Engineer: The target is a DUF1488 domain-containing protein from a Deltaproteobacteria bacterium: MDVEFGADEWFDHQRRKIVWFSAVVDEKCIDCGISIEALADHFGAFHDNPLPAFRNHRERIREVAARLIRERRFEDDGTIVIRSADLLQH

The starting nanobody, numbered sequentially along its chain, is: EVQLVESGGGLVQPGGSLRLSCTASGMLFSFKIMGWYRQAPGNQRELAATITFRGKINYADSVKGRFTISRDKNTVYLQMNSLKPEDTAVYYCHLLRPYLGSPDLEYWGQGTQVTVSS

The two are predicted to dock like this:
């Protein structure tokens, strides 16, 4: 299963407090996210400005998202959301 | 909020040219399919051209060789050459994001009138 990631990320401060990014598998999009709590705990993010920490660790975050996709660990809405526990594996 | 902003329509004589543009704004959208559909009075809306996020292009048979679709990031262009009266229609920008395991997201522009008349 080949997972490809888009170059874009955005922070949804008003809702779920997640940094979102996009993946594609078999020409179909998957919305991926990492919680601000996971970013803060593992990558030193600031809660009001998490994008720099995301960008500094983008490749590691993408690797974790790809693992969750391959393990079929989708949320009920079809998204992938990385939480702190997912970063402790390995 | 996603918005599609179209421009470039107008009135042109047969054999003339127009260039349509459509810019997607709002949340950033990697991996989108964009294109143009058209609707003449009394007809169903029909495909004119699409371009995928990998650059695959499809044209309706009625426009092949005359229309060229291209893309620059969030903007899609339709160069329309050798225009004929039968090209007269409202042209709608279309955006699709196909999703795995979820309904696709689909957006339409408000439309821009193209009129080919003497």
């Amino acid at each position: 299963m080949d997972v490809e990631f888009g170059a874009d990320e955005w922070f949804d401060h008003q809702r779920r407090k997640i940094v979102w990014f996009s993946a594609v598998v078999d020409e179909k999009c998957i919305d991926c996210g990492i919680s601000i709590e996971a970013l803060a705990d593992h990558f030193g993010a600031f809660h009001d400005n998490p994008l720099p920490a995301f960008r500094n660790h983008r490749e590691r975050i993408r690797e974790v998202a790809a693992r969750l996709i391959r393990e079929r660990r989708f949320e009920d809405d079809g998204t992938i959301v990385i939480r702190s526990a997912d970063l402790l594996q390995h | 909020e996603v918005q599609l902003v179209e421009s470039g329509g107008g009135l042109v004589q047969p054999g003339g040219s127009l260039r349509l543009s459509c810019t997607a704004s709002g949340m950033l959208f990697s991996f989108k399919i964009m294109g143009w559909y058209r609707q003449a009075p009394g007809n169903q809306r029909e495909l004119a051209a699409t371009i995928t996020f990998r650059g695959k292009i499809n044209y309706a048979d009625s426009v092949k060789g005359r229309f060229t679709i291209s893309r620059d990031k969030n903007t899609v262009y339709l160069q329309m050459n050798s225009l004929k009266p039968e090209d007269t229609a409202v042209y709608y920008c279309h955006l699709l994001r196909p999703y795995l395991g979820s309904p696709d997201l689909e957006y339409w522009g408000q439309g821009t009138q193209v009129t080919v008349s003497s």

Analyst: All structures and binding effects here are predicted, not measured.

Engineer: The first round is G101A, at a CDR3 glycine with no steady target contact. Is it worth synthesizing for tighter binding?

Analyst: Yes, it is predicted to bind better and becomes the running best. The new methyl group packs against target F74 and G78, and binder L100 also reaches F74, probably extending a hydrophobic patch.

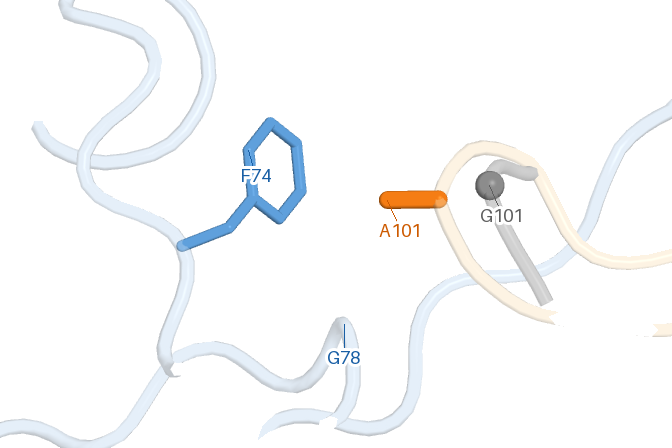
G101A beside target F74 and G78, with the old side chain gray, the new one orange and target residues blue. Each close-up shows one of several predicted models, with close polar atoms joined by dashes; the text counts only contacts that most of the models share.

Engineer: Next come N58K, P98E and A101N. Binder N58 in CDR2 has no steady contact, P98 in CDR3 pairs backbones with target C29, and A101 touches target F74 and G78. Does binding strengthen or weaken?

Analyst: It weakens, by this estimate, so the running best stays. K58 makes no steady contact and E98 keeps the pairing, but N101 only grazes the patch, and binder L28 loses contacts. A polar amide may suit the patch poorly, though the replacements aren't separated.

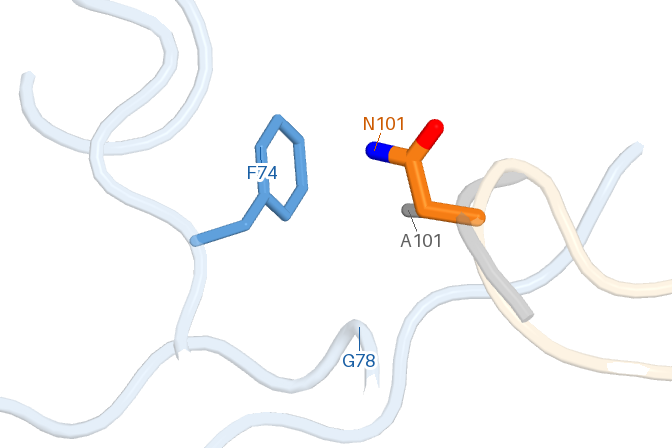
A101N with target F74 and G78.

Engineer: Assume P98E alone, at that backbone hydrogen bond to target C29. Is binding predicted to drop?

Analyst: Yes, sharply, and we drop it. No reliable pose emerges, so contacts can't explain the loss. Proline may help hold this version of CDR3 in shape.

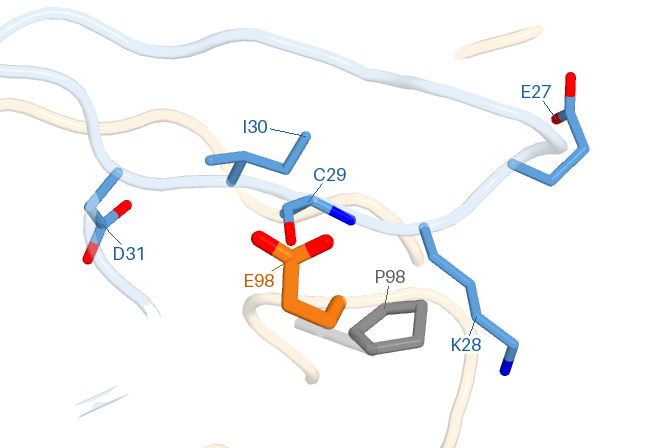
P98E laid onto the earlier pose, with target E27 through D31.

Engineer: Now L28F and F31Y in CDR1, with R97G. Binder L28 packs against target D8, E9, W10 and F21. F31 covers target E4 to G6, S22 to V24 and C29. R97 touches target C29, hydrogen-bonds to S22 and salt-bridges D31. Tighter or looser?

Analyst: Far looser in the prediction, again without a trustworthy pose, so none is kept. Glycine cannot supply the salt bridge and may loosen the loop, but any of the three could contribute.

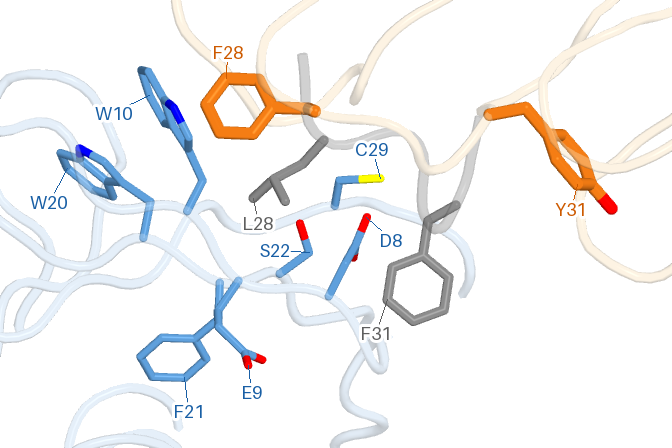
L28F and F31Y laid onto the earlier pose, with target D8 through W10, W20 through S22 and C29.

Engineer: Take R54Y, R97Y and A101M. Binder R54 in CDR2 salt-bridges target E4 and E27, R97 does so with D31, and A101 sits against F74 and G78. Worth making?

Analyst: Probably not; predicted binding looks unchanged, and the running best stands. In a shifted pose, Y54 hydrogen-bonds to target E4, Y97 to S22 and D31, and M101 keeps the patch. Hydrogen bonds and fresh CDR1 packing may offset the lost salt bridges.

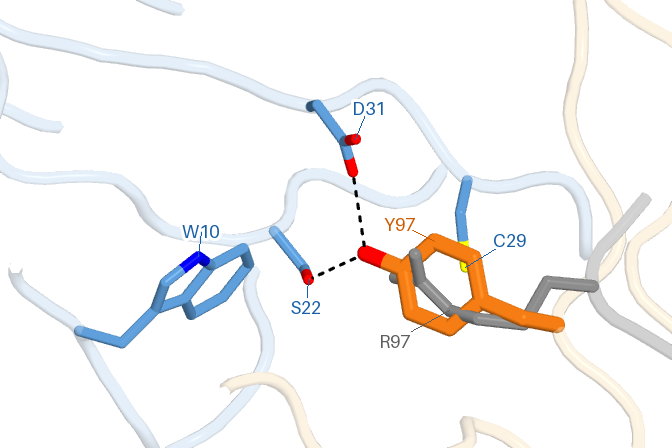
R97Y with target W10, S22, C29 and D31.

Engineer: What is your estimate for L28I, R54K and S102V? Binder L28 lies against target D8 to W10 and F21, R54 bridges E4 and E27, and S102 skims D77 and G78.

Analyst: They are expected to weaken binding and aren't retained. I28 keeps only target W10, K54 bridges only E4, and V102 adds nothing. Binder F29 also loses its backbone bond to target D8. Even conservative replacements seem to change shape and reach enough to matter.

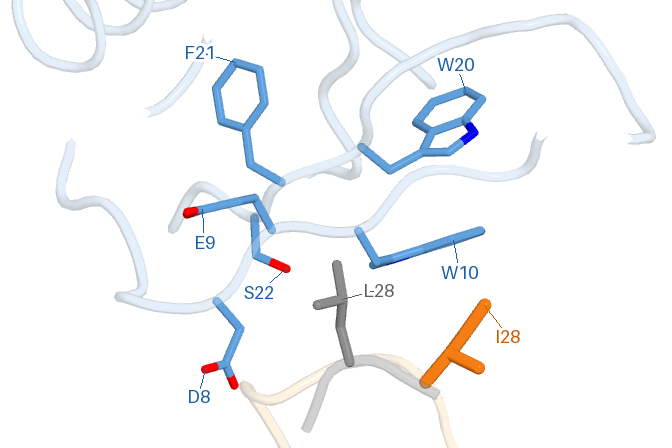
L28I with target D8 through W10 and W20 through S22.

Engineer: Suppose we introduce I33T, Y99M and L100Y. Binder I33 has no steady contact. Y99 packs against target C29 and hydrogen-bonds to D31, while L100 touches target K28, I30 and F74 and pairs backbones with C29. Does predicted binding fall?

Analyst: No, it rises, giving a new running best. Y100 keeps leucine's contacts, adds target V25 and hydrogen-bonds to R72. M99 holds only C29, and T33 has no steady partner. A larger ring with a polar tip plausibly outweighs the lost contacts, although L100Y isn't isolated.

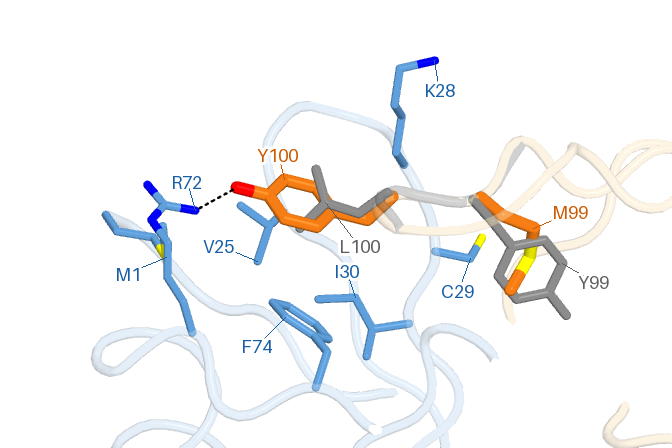
L100Y and Y99M with target V25, K28 through I30, R72 and F74.

Engineer: How do F29N, P98W and A101K compare with that running best? Binder F29 packs against target D8 and bonds to it through its backbone, P98 pairs with C29, and A101 meets F74 and G78.

Analyst: Much looser, as modelled, so they are discarded. The pose shifts: N29 moves to target G6, S22 and V24, and binder L28 loses D8 to W10. W98 adds target K28, and K101 keeps the patch. Displacing CDR1 probably costs more than the new contacts return.

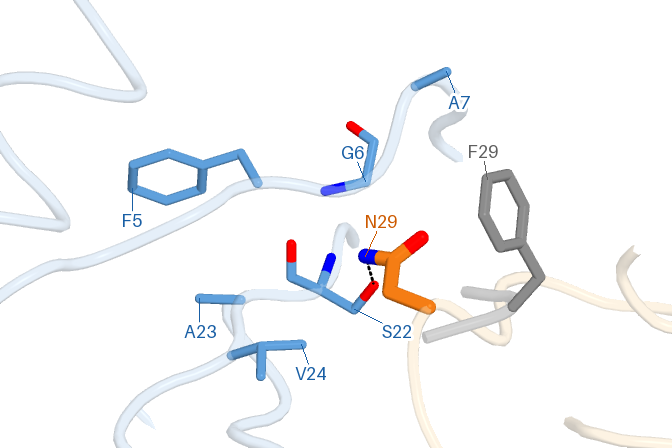
F29N, with the old binder laid onto the new pose, near target F5 through A7 and S22 through V24.

Engineer: Next are L28T, T52N and P98E. Binder L28 now touches target D8 to W10, W20 and F21, T52 in CDR2 has no steady contact, and P98 pairs with C29. Should I synthesize this?

Analyst: Likely yes; predicted binding improves, and all three enter the running best. T28 keeps target D8 and E9 and trades aromatic packing for a hydrogen bond to S22, while binder S30 gains target G6. N52 has no steady partner, and E98 keeps the pairing. CDR1 may sit better, but the contacts don't explain why P98E, so costly earlier, is accepted here.

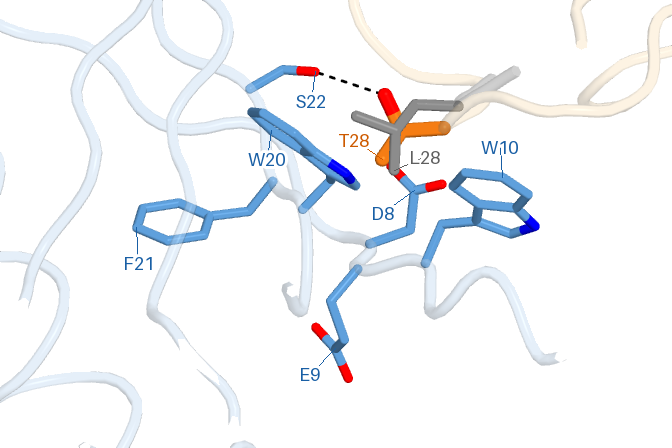
L28T with target D8 through W10 and W20 through S22.

Engineer: Consider T28I, F29L and R54W. Binder T28 contacts target D8, E9 and S22, F29 holds D8, and R54 bridges E4 and E27. Which way does binding go?

Analyst: It weakens greatly, by this estimate, and we keep none. I28 touches only target W10, L29 loses steady contact, and W54 rests on V24 with neither salt bridge. Stripping polar partners from this acidic surface is a likely cause.

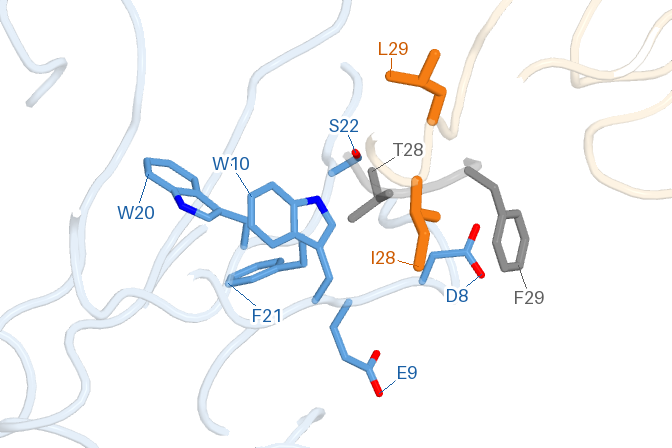
T28I and F29L with target D8 through W10 and W20 through S22.

Engineer: Assume F53S alone. That CDR2 phenylalanine packs against target V24 and E27. Is a drop predicted?

Analyst: Yes, a large one, so F53 stays. Serine makes no steady contact, and CDR1 loses its hydrogen bonds from T28 to target S22 and from F29 to target D8. The ring seems to brace the binder as well as cover a hydrophobic spot.

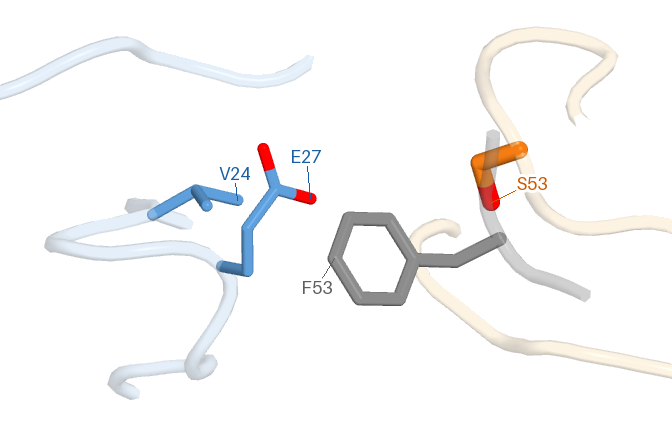
F53S with target V24 and E27.

Engineer: And T28P, replacing the threonine that touches target D8 and E9 and bonds to S22? Tighter or looser?

Analyst: Neither; computed affinity about matches the running best, which keeps T28. Proline packs against target W10, W20 and F21 instead, so aromatic contact apparently compensates for the hydrogen bond.

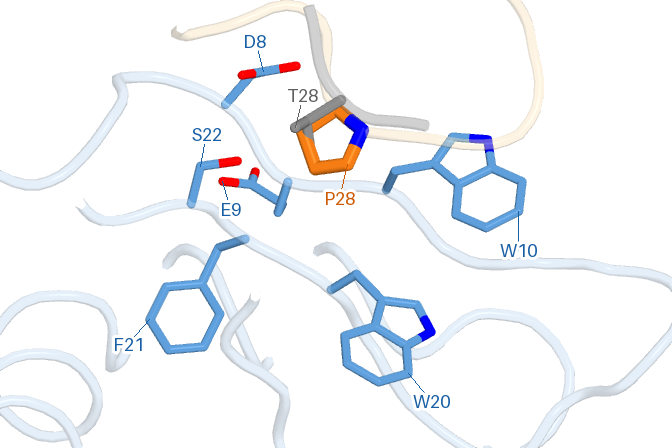
T28P with target D8 through W10 and W20 through S22.

Engineer: Now F29L, F31Y and E98H. Binder F29 holds target D8, F31 spans E4 to G6 and S22 to V24, and E98 pairs with C29. Is this worth synthesizing?

Analyst: No, it is predicted to bind far worse, and we leave it. H98 keeps the pairing, but L29 disengages, Y31 retains only target V24, and binder S30 loses G6 and A7. CDR1 appears to peel away. F29L features in both this and an earlier large loss, making it a suspect.

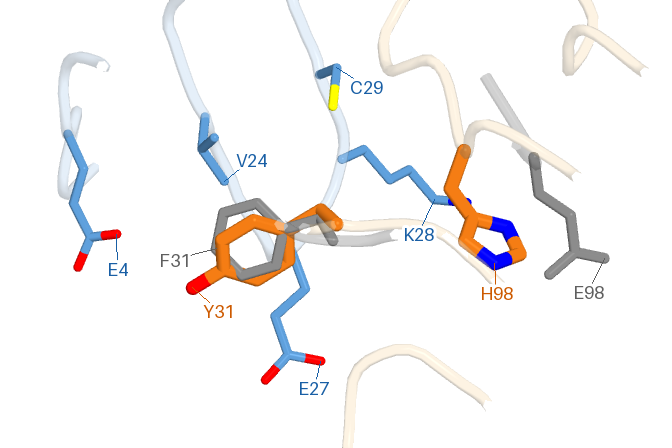
F31Y and E98H, with the old binder laid onto the new pose, near target E4, V24 and E27 through C29.

Engineer: What do you estimate for F31Y by itself, on the ring spanning target E4 to G6 and S22 to V24?

Analyst: It preserves predicted binding, so the running best is unchanged. Tyrosine keeps all that packing and hydrogen-bonds to target E4 and the F5 and G6 backbone. Those bonds may only repay the cost of taking the hydroxyl out of water. F31Y alone therefore doesn't explain the previous round.

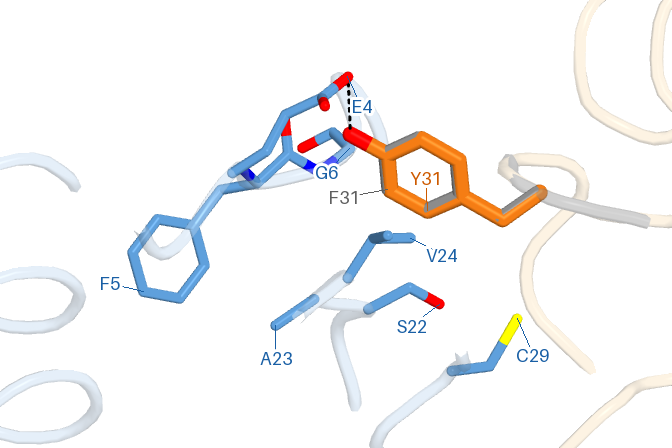
F31Y with target E4 through G6, S22 through V24 and C29.

Engineer: Suppose T28A, where threonine contacts target D8, E9 and S22. Does predicted binding decline?

Analyst: Yes, and threonine stays. Alanine only brushes target W10 and S22, and binder F29 loses its backbone bond to D8. It seems too small to offer either threonine's hydrogen bond or proline's packing.

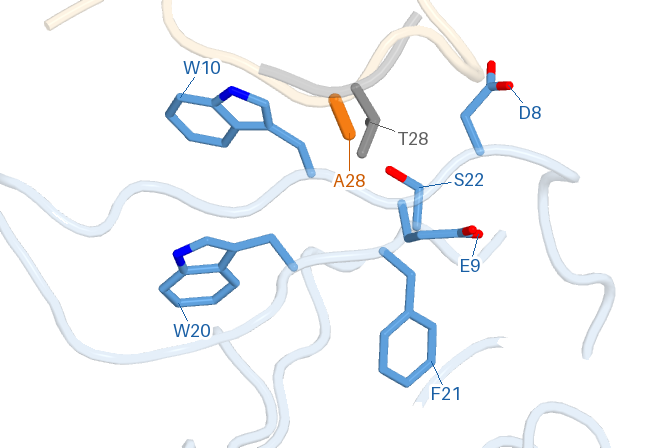
T28A with target D8 through W10 and W20 through S22.

Engineer: Take G26A, F31Y and E98T. Binder G26 in CDR1 grazes target W10, F31 spans E4 to G6 and S22 to V24, and E98 pairs with C29. Tighter or looser than the running best?

Analyst: Looser in the model, so they aren't adopted. A26 has no steady contact, Y31 makes its hydrogen bonds with somewhat altered packing, and T98 keeps the pairing and adds target K28. The contacts don't clearly explain it; CDR1 might need glycine's flexibility.

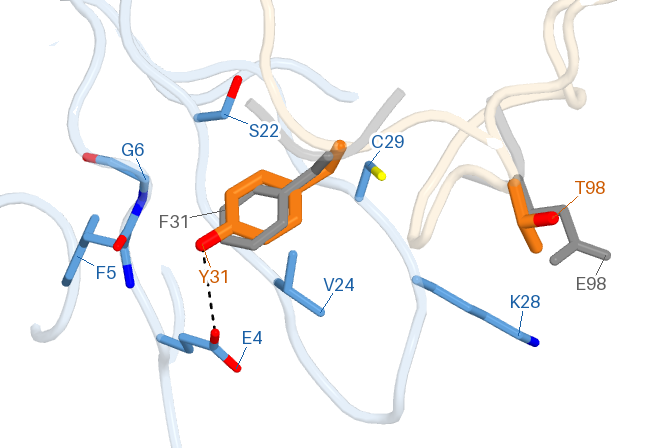
F31Y and E98T with target E4 through G6, S22, V24, K28 and C29.

Engineer: Then F29Y, S30I and F31S. Binder F29 holds target D8, S30 touches G6 and hydrogen-bonds to D8 and the A7 backbone, and F31 covers E4 to G6 and S22 to V24. Worth making?

Analyst: No, predicted binding is much weaker, and all are set aside. Y29 and I30 lack steady contacts, and S31 touches only target C29. Losing the serine hydroxyl and the broad ring together probably dismantles CDR1's grip.

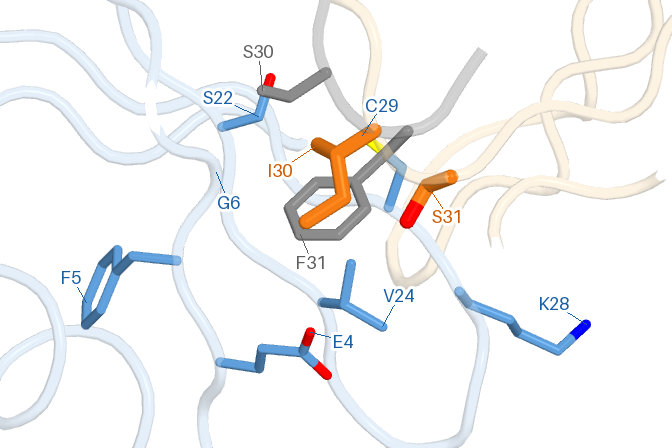
F31S and S30I with target E4 through G6, S22, V24, K28 and C29.

Engineer: What is your estimate for E98I, where the glutamate pairs backbones with target C29?

Analyst: It preserves binding, by this estimate, and E98 remains. Isoleucine keeps the pairing and adds packing against target K28. In this background, the backbone seems to matter more than the side chain.

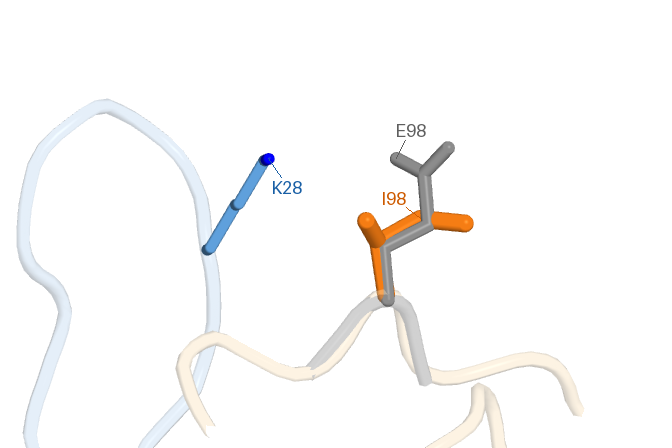
E98I with target K28.

Engineer: Which design comes out best overall?

Analyst: The one carrying L28T, I33T, T52N, P98E, Y99M, L100Y and G101A, predicted to bind far better than the start, with a confidently modelled interface: EVQLVESGGGLVQPGGSLRLSCTASGMTFSFKTMGWYRQAPGNQRELAATINFRGKINYADSVKGRFTISRDKNTVYLQMNSLKPEDTAVYYCHLLREMYASPDLEYWGQGTQVTVSS

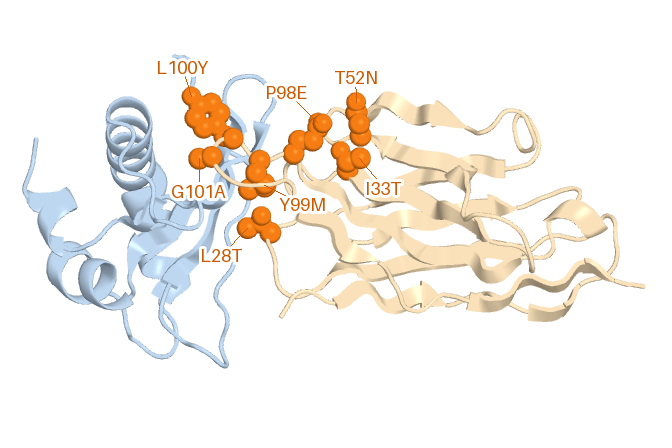
The final complex, with the target pale blue, the binder pale orange and side chains changed from the start as orange spheres.

Engineer: So what does this target want from a binder?

Analyst: The predictions favor a closely seated CDR1. That means threonine or proline at binder position 28, F29 and S30 holding target D8, and phenylalanine or tyrosine at 31, spanning target E4 to G6 and S22 to V24. In CDR2, they favor the F53 ring against target V24 and E27.

Binder R54 and R97 complement the target's acidic E4, E27 and D31, though tyrosines hold level in one combination. CDR3 pairs its backbone with target C29 through positions 98 and 100, and the side chain tolerated at 98 depends on the rest of the design. Y100 reaching target R72 and a small nonpolar A101 against target F74 and G78 complete the favored arrangement.

The predictions argue against serine at binder position 53, alanine at 28 and removing G101A's kind of snug packing. Less certainly, since these come only in combinations, they disfavor isoleucine at 28, replacing F29 or S30, shrinking F31, glycine at 97, and asparagine or lysine at 101.